# Editing a minibinder against a DUF4258 domain-containing protein

The target is a DUF4258 domain-containing protein from a Syntrophomonadaceae bacterium.

Target sequence: MDIVVSQHAIKRYRKRTFSFDQSDQEVEALLANVVQKGQILSRRPGDVWELKYRDSYVVVDIDIDSDKVTVITFLGDQVYRRWAKKKEIMPRYVPRKVAR

Starting binder sequence: NALGRAMAFTQRRLQEAQQAGGDPEEDALEVALNQAMLRVIDKLQRLQQQAQQQGASRQLRRRIRRTRRLLAYLFRLHPRMMARRQQ

Structure prediction before any mutation:
Amino acid sequence: MDIVVSQHAIKRYRKRTFSFDQSDQEVEALLANVVQKGQILSRRPGDVWELKYRDSYVVVDIDIDSDKVTVITFLGDQVYRRWAKKKEIMPRYVPRKVAR
Amino acid sequence: NALGRAMAFTQRRLQEAQQAGGDPEEDALEVALNQAMLRVIDKLQRLQQQAQQQGASRQLRRRIRRTRRLLAYLFRLHPRMMARRQQ
């Protein structure tokens, strides 16, 4: 089994955590750790799954033919996810993580 | 054999999850996880049968190992599956 982290997921991680000083390799390791240690939250259509580890939420594709798990995107931390849910109904403000 | 036992176990868990009257969302997730595990088990059986009939090349042994790791990973994704395996 191979774990692959997409460039899209790395960019989403930086954007949604305001963490722009980490290398691609550091972010890749953080997201791969969510795959290794995370738990399933839900299933999306196909072989696409939502995983959580601590405060990190990701979407993965599990490709059984290639024995590969790909981190497709990073959904954010718990604060970002609550803000994003309210934005879908009635967005009022920009994301909160400017001080980090 | 170990793979046949894994299949029987996973099929029983799937049947139990489909018959459970608990939380519908959690039951649906367990059904989906067991269905994915059965697909991986089926692949692993086909690869092992190929190895028996044609001999196990280095490439085929590597595919079998990678597929076994994927199956082990899916078992770890759901604590109830892991707790059931630890007698």

All structures here are computed rather than measured, as is every verdict on whether an edit strengthens, weakens or maintains binding.

## L29F+R66K

Does L29F+R66K disrupt the binder's association with the target? Yes, association is predicted to suffer. The starting design remains the reference, the best design so far, on which each new edit is made.

Binder F29 touches target I40, S42, R43 and W49, just as leucine does. Binder K66 keeps arginine's salt bridge to target D2 but loses its hydrogen bond to the target S66 backbone. Binder A32 also leaves target W49. Either edit could be responsible.

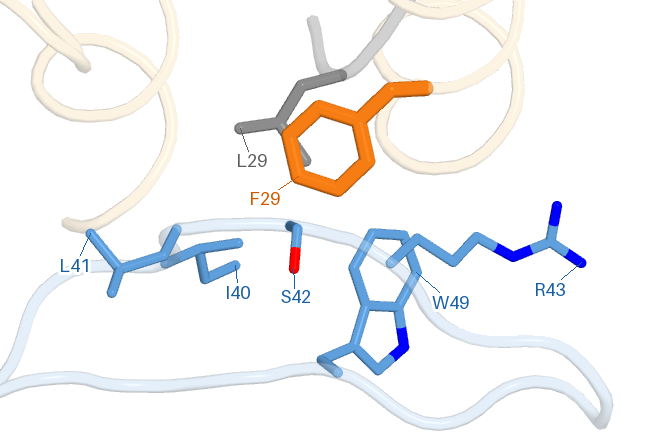
L29F beside target I40, S42, R43 and W49, with the old side chain gray, the new one orange and target residues blue. Each close-up shows one of several predicted models, with close polar atoms joined by dashes; the discussion ignores those that don't recur across predictions.

## R66Q+L77M

Any binding penalty from R66Q+L77M? None is predicted, and no bonus either, so the reference stays.

Binder Q66 still rests against target D67 but gives up arginine's bonds to M1, D2 and S66. The flexible binder M77 reaches target G38 and Q39 as well as leucine's partner, I40. A gain may offset a loss, or both may matter little.

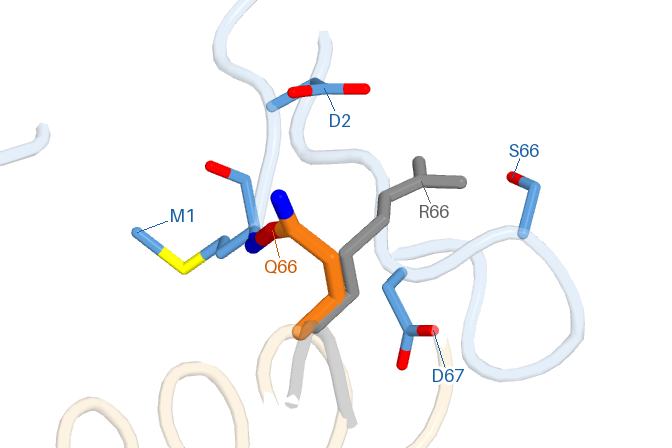
R66Q with target M1, D2, S66 and D67.

## L70V

Does the L70V variant bind more tightly than the reference? No, it is predicted to bind far less tightly and is dropped.

In the binder's third helix, L70 lies against the hydrophobic target residues M1 and I64. Valine loses both and meets the charged D67 instead, while binder R66 loses its backbone hydrogen bond to target M1. Valine is probably too short to fill this space, and its branching next to the backbone suits a helix less well.

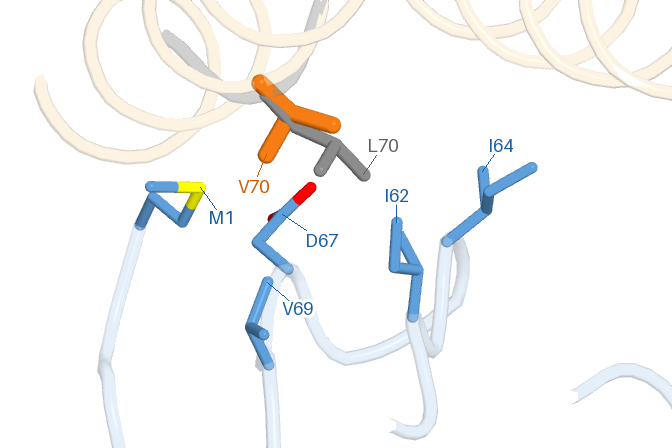
L70V with target M1, I62, I64, D67 and V69.

## R39Q+Y73F

What is the expected outcome of R39Q+Y73F? Probably unchanged binding, and neither edit is kept.

In the binder's second helix, Q39 stays against target I64 but loses the salt bridge to D47. Binder F73 retains target M1 and V35, losing V69 and tyrosine's hydrogen bond to the V35 backbone. Neither polar link appears essential.

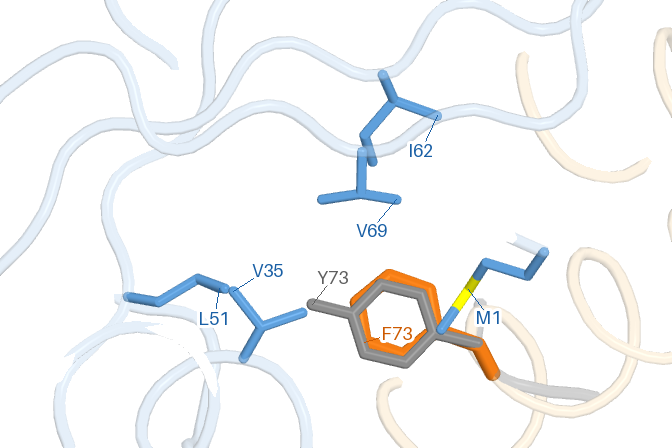
Y73F with target M1, V35 and V69, the old binder overlaid on the new pose.

## L14H

Does L14H disrupt association with the target? No, the prediction is that it promotes association, and this design becomes the reference.

Position 14, in the binder's first helix, has no lasting target contact as leucine or histidine. The gains appear at binder R80, which now touches target K37 and hydrogen bonds to the backbones of Q36 and G38. Histidine may alter how the helices settle together, though the contacts do not show how.

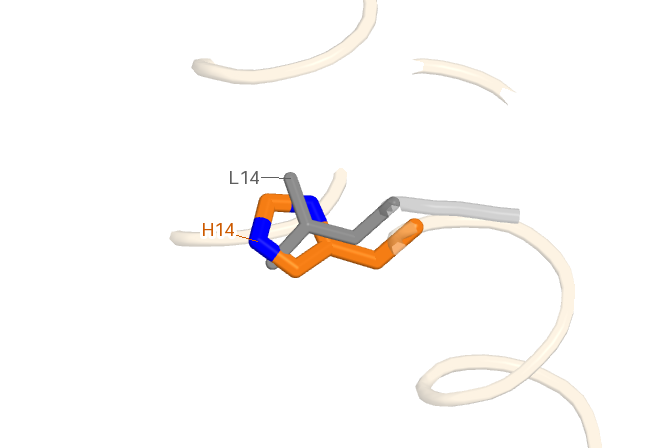
L14H, with no target residue near enough to be drawn.

## Y73W

Any binding penalty from Y73W? Yes, a predicted penalty, so the reference keeps tyrosine.

Binder W73 preserves tyrosine's contacts with target M1 and V35, including the hydrogen bond, and its larger ring reaches I62 and V69. Target W49 trades binder L29 and A32 for A36, L74 and L77, and binder L33 leaves target I40. The rearrangement may cost more than the added contacts return in this design.

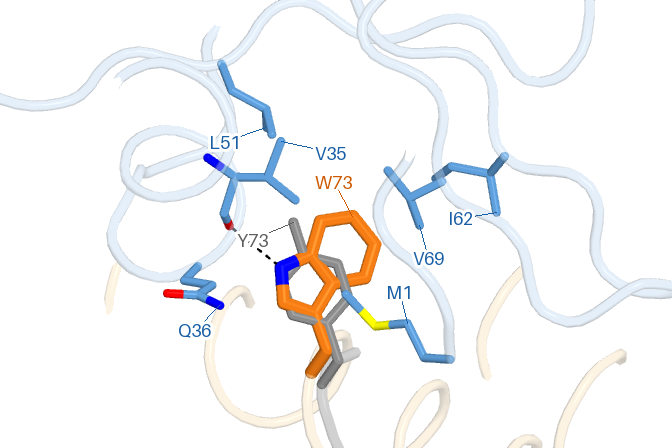
Y73W with target M1, V35, I62 and V69.

## Y73N

Does the Y73N variant bind more tightly than the reference? No, its modelled binding is far weaker, and the edit is discarded.

Binder N73 still touches target M1 and hydrogen bonds to the V35 backbone, but it no longer nestles against V35. Binder R80 loses target Q36 and K37, although binder R76 and L77 gain contacts. Since phenylalanine is tolerated alongside R39Q without that hydrogen bond, the aromatic ring is probably what matters.

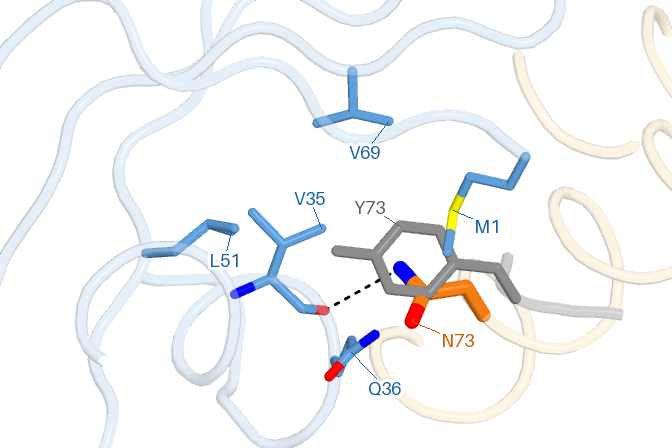
Y73N with target M1, V35, Q36, L51 and V69.

## R66N

What is the expected outcome of R66N? Probably diminished binding, so arginine stays.

The short, neutral binder N66 hydrogen bonds to target M1 and touches D67, but lacks arginine's links to D2 and S66. Binder L33 and L77 also leave target I40, and binder R80 loses its bond to target Q36. R66Q+L77M gives up the same D2 and S66 links at no predicted cost, so these wider losses may contribute.

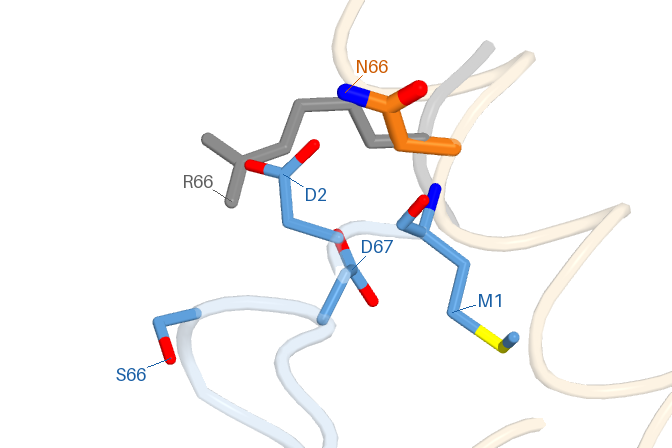
R66N with target M1, D2, S66 and D67.

## Y73W+P79A

Does Y73W+P79A disrupt association? No, computed association improves, and both edits join L14H in the reference.

Binder W73 keeps tyrosine's hold on target M1 and V35 and adds W49, I62 and V69. Target W49 again leaves binder L29 and A32 and meets A36 and L74. Binder position 79 has no stable target contact before or after, yet P79A is all that separates this design from Y73W alone. Proline tends to kink a helix, so alanine may let the third helix seat better.

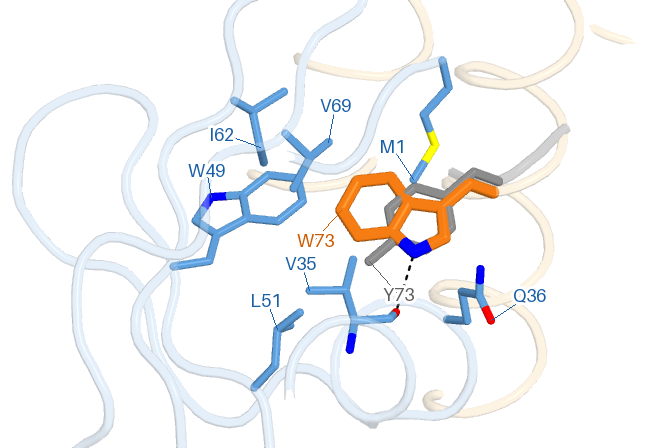
Y73W with target M1, V35, W49, I62 and V69.

## R39P+L70I

Any binding penalty from R39P+L70I? Yes, a penalty is predicted, and the pair is set aside.

Binder P39 loses the salt bridge to target D47, only grazes I64 and may distort the second helix. Binder I70 keeps target M1 but exchanges I64 for D67, an exchange also seen with valine. Both edits are plausible causes, and this design cannot separate them.

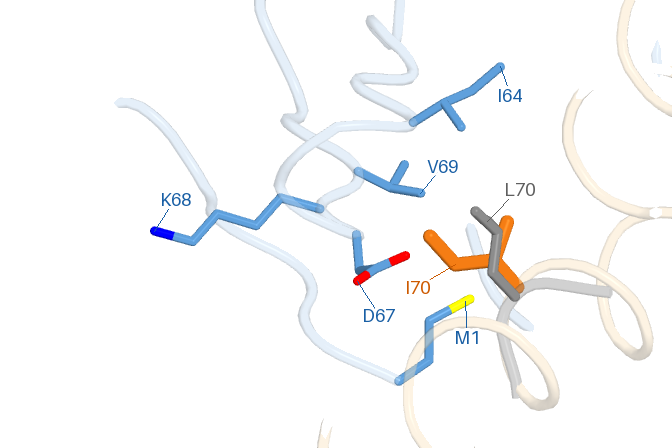
L70I with target M1, I64 and D67.

## S57P

Does the S57P variant bind more tightly than the reference? No, about as tightly in the prediction, so serine stays.

Binder position 57 lies in a loop, where neither residue engages the target consistently. Loops often accommodate proline more easily than helices do, which may explain the tolerance.

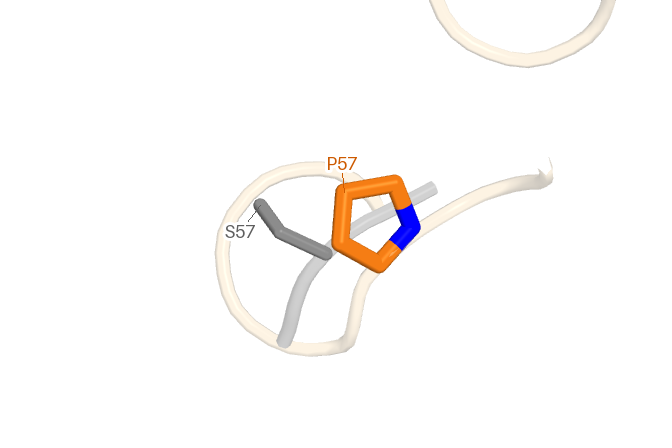
S57P, with no target residue close enough to show.

## M7R+R69E

What is the expected outcome of M7R+R69E? Probably unchanged binding, leaving the reference as it is.

Neither methionine nor arginine at binder position 7, in the first helix, holds a target contact. Binder E69 touches target M1 as arginine does and adds a hydrogen bond to its backbone, with no evident net benefit.

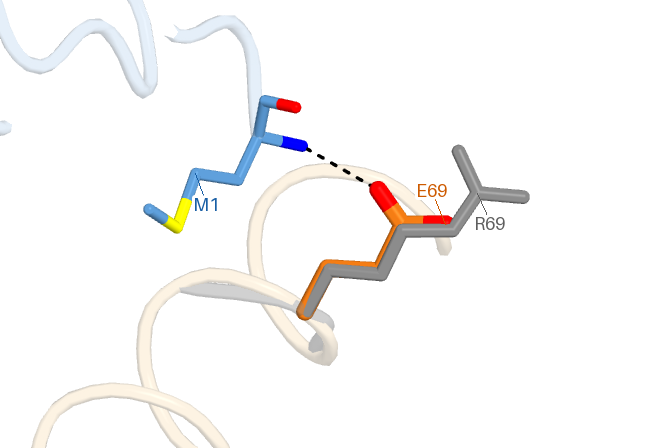
R69E beside target M1.

## R68A+R69E

Does R68A+R69E disrupt association? No, predicted association is essentially unaffected, and the edits are not carried forward.

Binder position 68 has no regular target partner before or after, while binder E69 again bonds to the target M1 backbone. These two positive charges on the third helix seem dispensable.

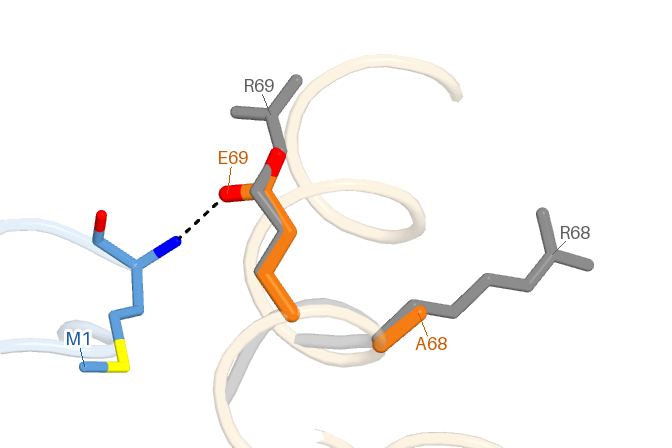
R68A+R69E with target M1.

## R69E

Any binding penalty from R69E alone? None is computed, nor any bonus, so the reference stands.

Binder E69 again keeps the contact with target M1 and adds the hydrogen bond. That bond may simply replace one made with water, which would yield little.

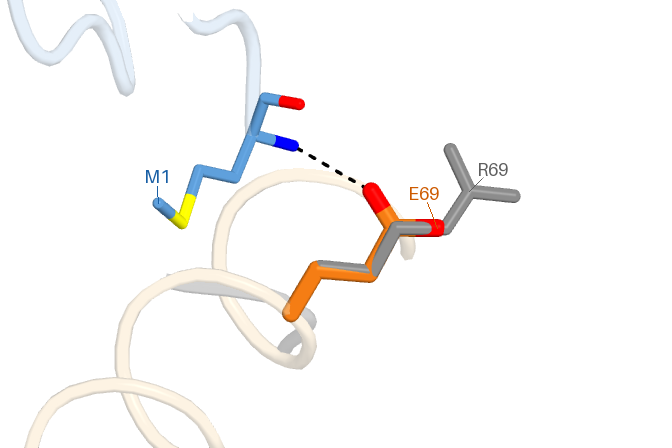
R69E next to target M1.

## G21E+R69E

Does the G21E+R69E variant bind more tightly than the reference? No, it is predicted to bind about as tightly and is not adopted.

Binder position 21 sits in a loop and has no persistent target contact as glycine or glutamate. Binder E69 repeats its bond to target M1, so the second acidic residue seems to add nothing.

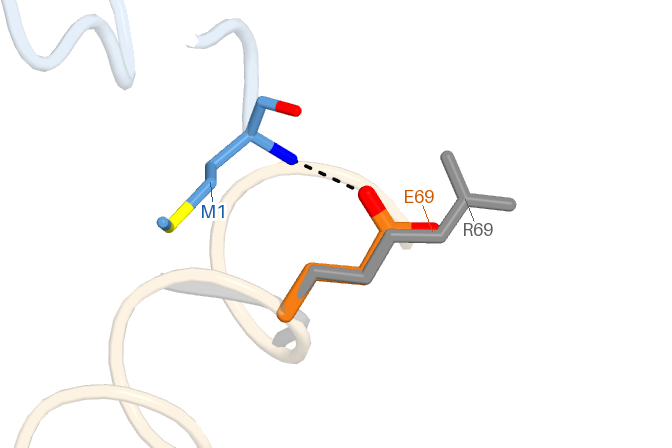
R69E with target M1.

## R66H+L77S

What is the expected outcome of R66H+L77S? Probably unchanged binding, and the reference holds.

Binder H66 hydrogen bonds to target M1 and touches D67 but loses D2 and S66. The small, polar binder S77 touches target I40, whereas leucine meets W49. Target W49 shifts from binder A36, W73 and L74 back to L29 and A32, and binder L33 regains target I40. This alternative packing may compensate for the losses.

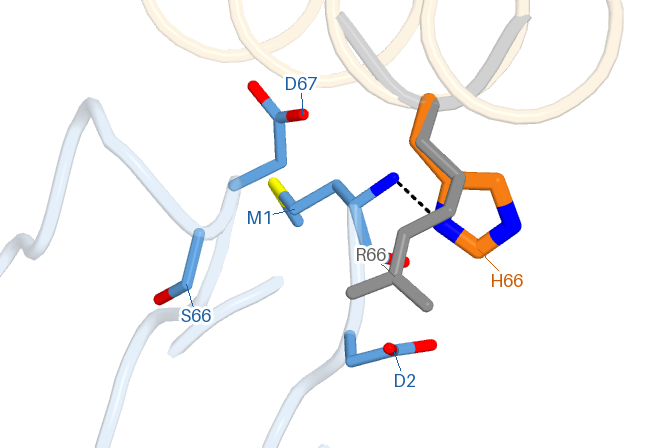
R66H with target M1, D2, S66 and D67.

## W73Y

Does W73Y disrupt association? No, modelled association is about the same, and the reference keeps tryptophan.

Binder Y73 retains target M1, V35, V69 and the hydrogen bond to the V35 backbone, but loses I62 and W49. Target W49 returns to binder L29 and A32. With binder A79 present, either ring serves, which suggests that the gain from Y73W+P79A owes more to removing proline than to enlarging the ring.

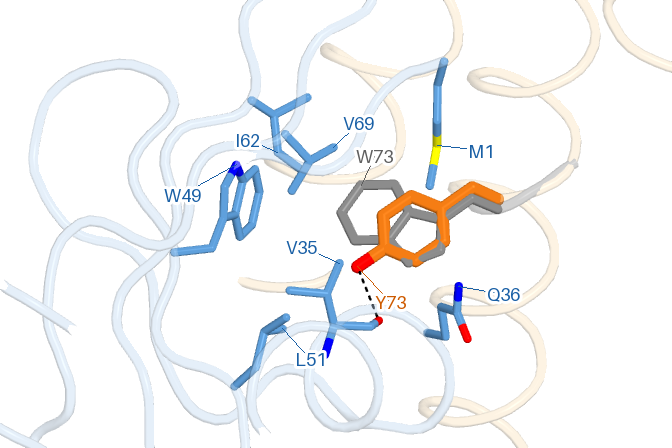
W73Y with target M1, V35, W49, I62 and V69.

## L14H+Y73W+P79A

The best design overall carries L14H+Y73W+P79A. It is predicted to bind far better than the starting design, and its interface is modelled with confidence.

Final binder sequence: NALGRAMAFTQRRHQEAQQAGGDPEEDALEVALNQAMLRVIDKLQRLQQQAQQQGASRQLRRRIRRTRRLLAWLFRLHARMMARRQQ

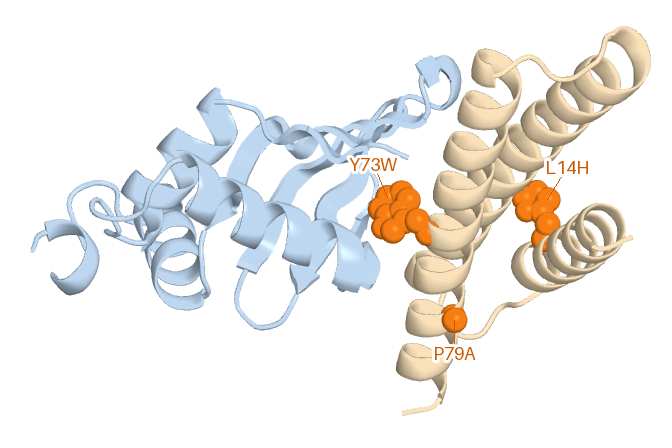
The whole final complex, with the target pale blue, the binder pale orange and the side chains changed by L14H+Y73W+P79A as orange spheres.

## What this target wants from a binder

The predictions favor a hydrophobic center on the binder's third helix. Position 70 does best with leucine, against target M1 and I64. Position 73 calls for an aromatic ring against target M1 and V35. Tyrosine serves, and tryptophan matches it once P79A is present. On the binder's second helix, nonpolar L29, A32, L33, A36 and V40 cover target I40 to R43, W49 and I64, though most are untested by edits.

Polar contacts surround this center. Binder K43 and T67 bond to target D67, and binder R80 to the target backbone at Q36 and G38. Arginine is a sound choice at binder 66, facing target D2, although glutamine and histidine are each tolerated alongside an edit at 77. The predictions also favor binder H14 and A79, neither of which holds a target contact itself.

They disfavor valine at binder 70 and asparagine at 73 most strongly, and also R66N and the pairs L29F+R66K and R39P+L70I. The edits tried at binder 7, 21, 57, 68 and 69 bring no predicted gain, even where they add a hydrogen bond.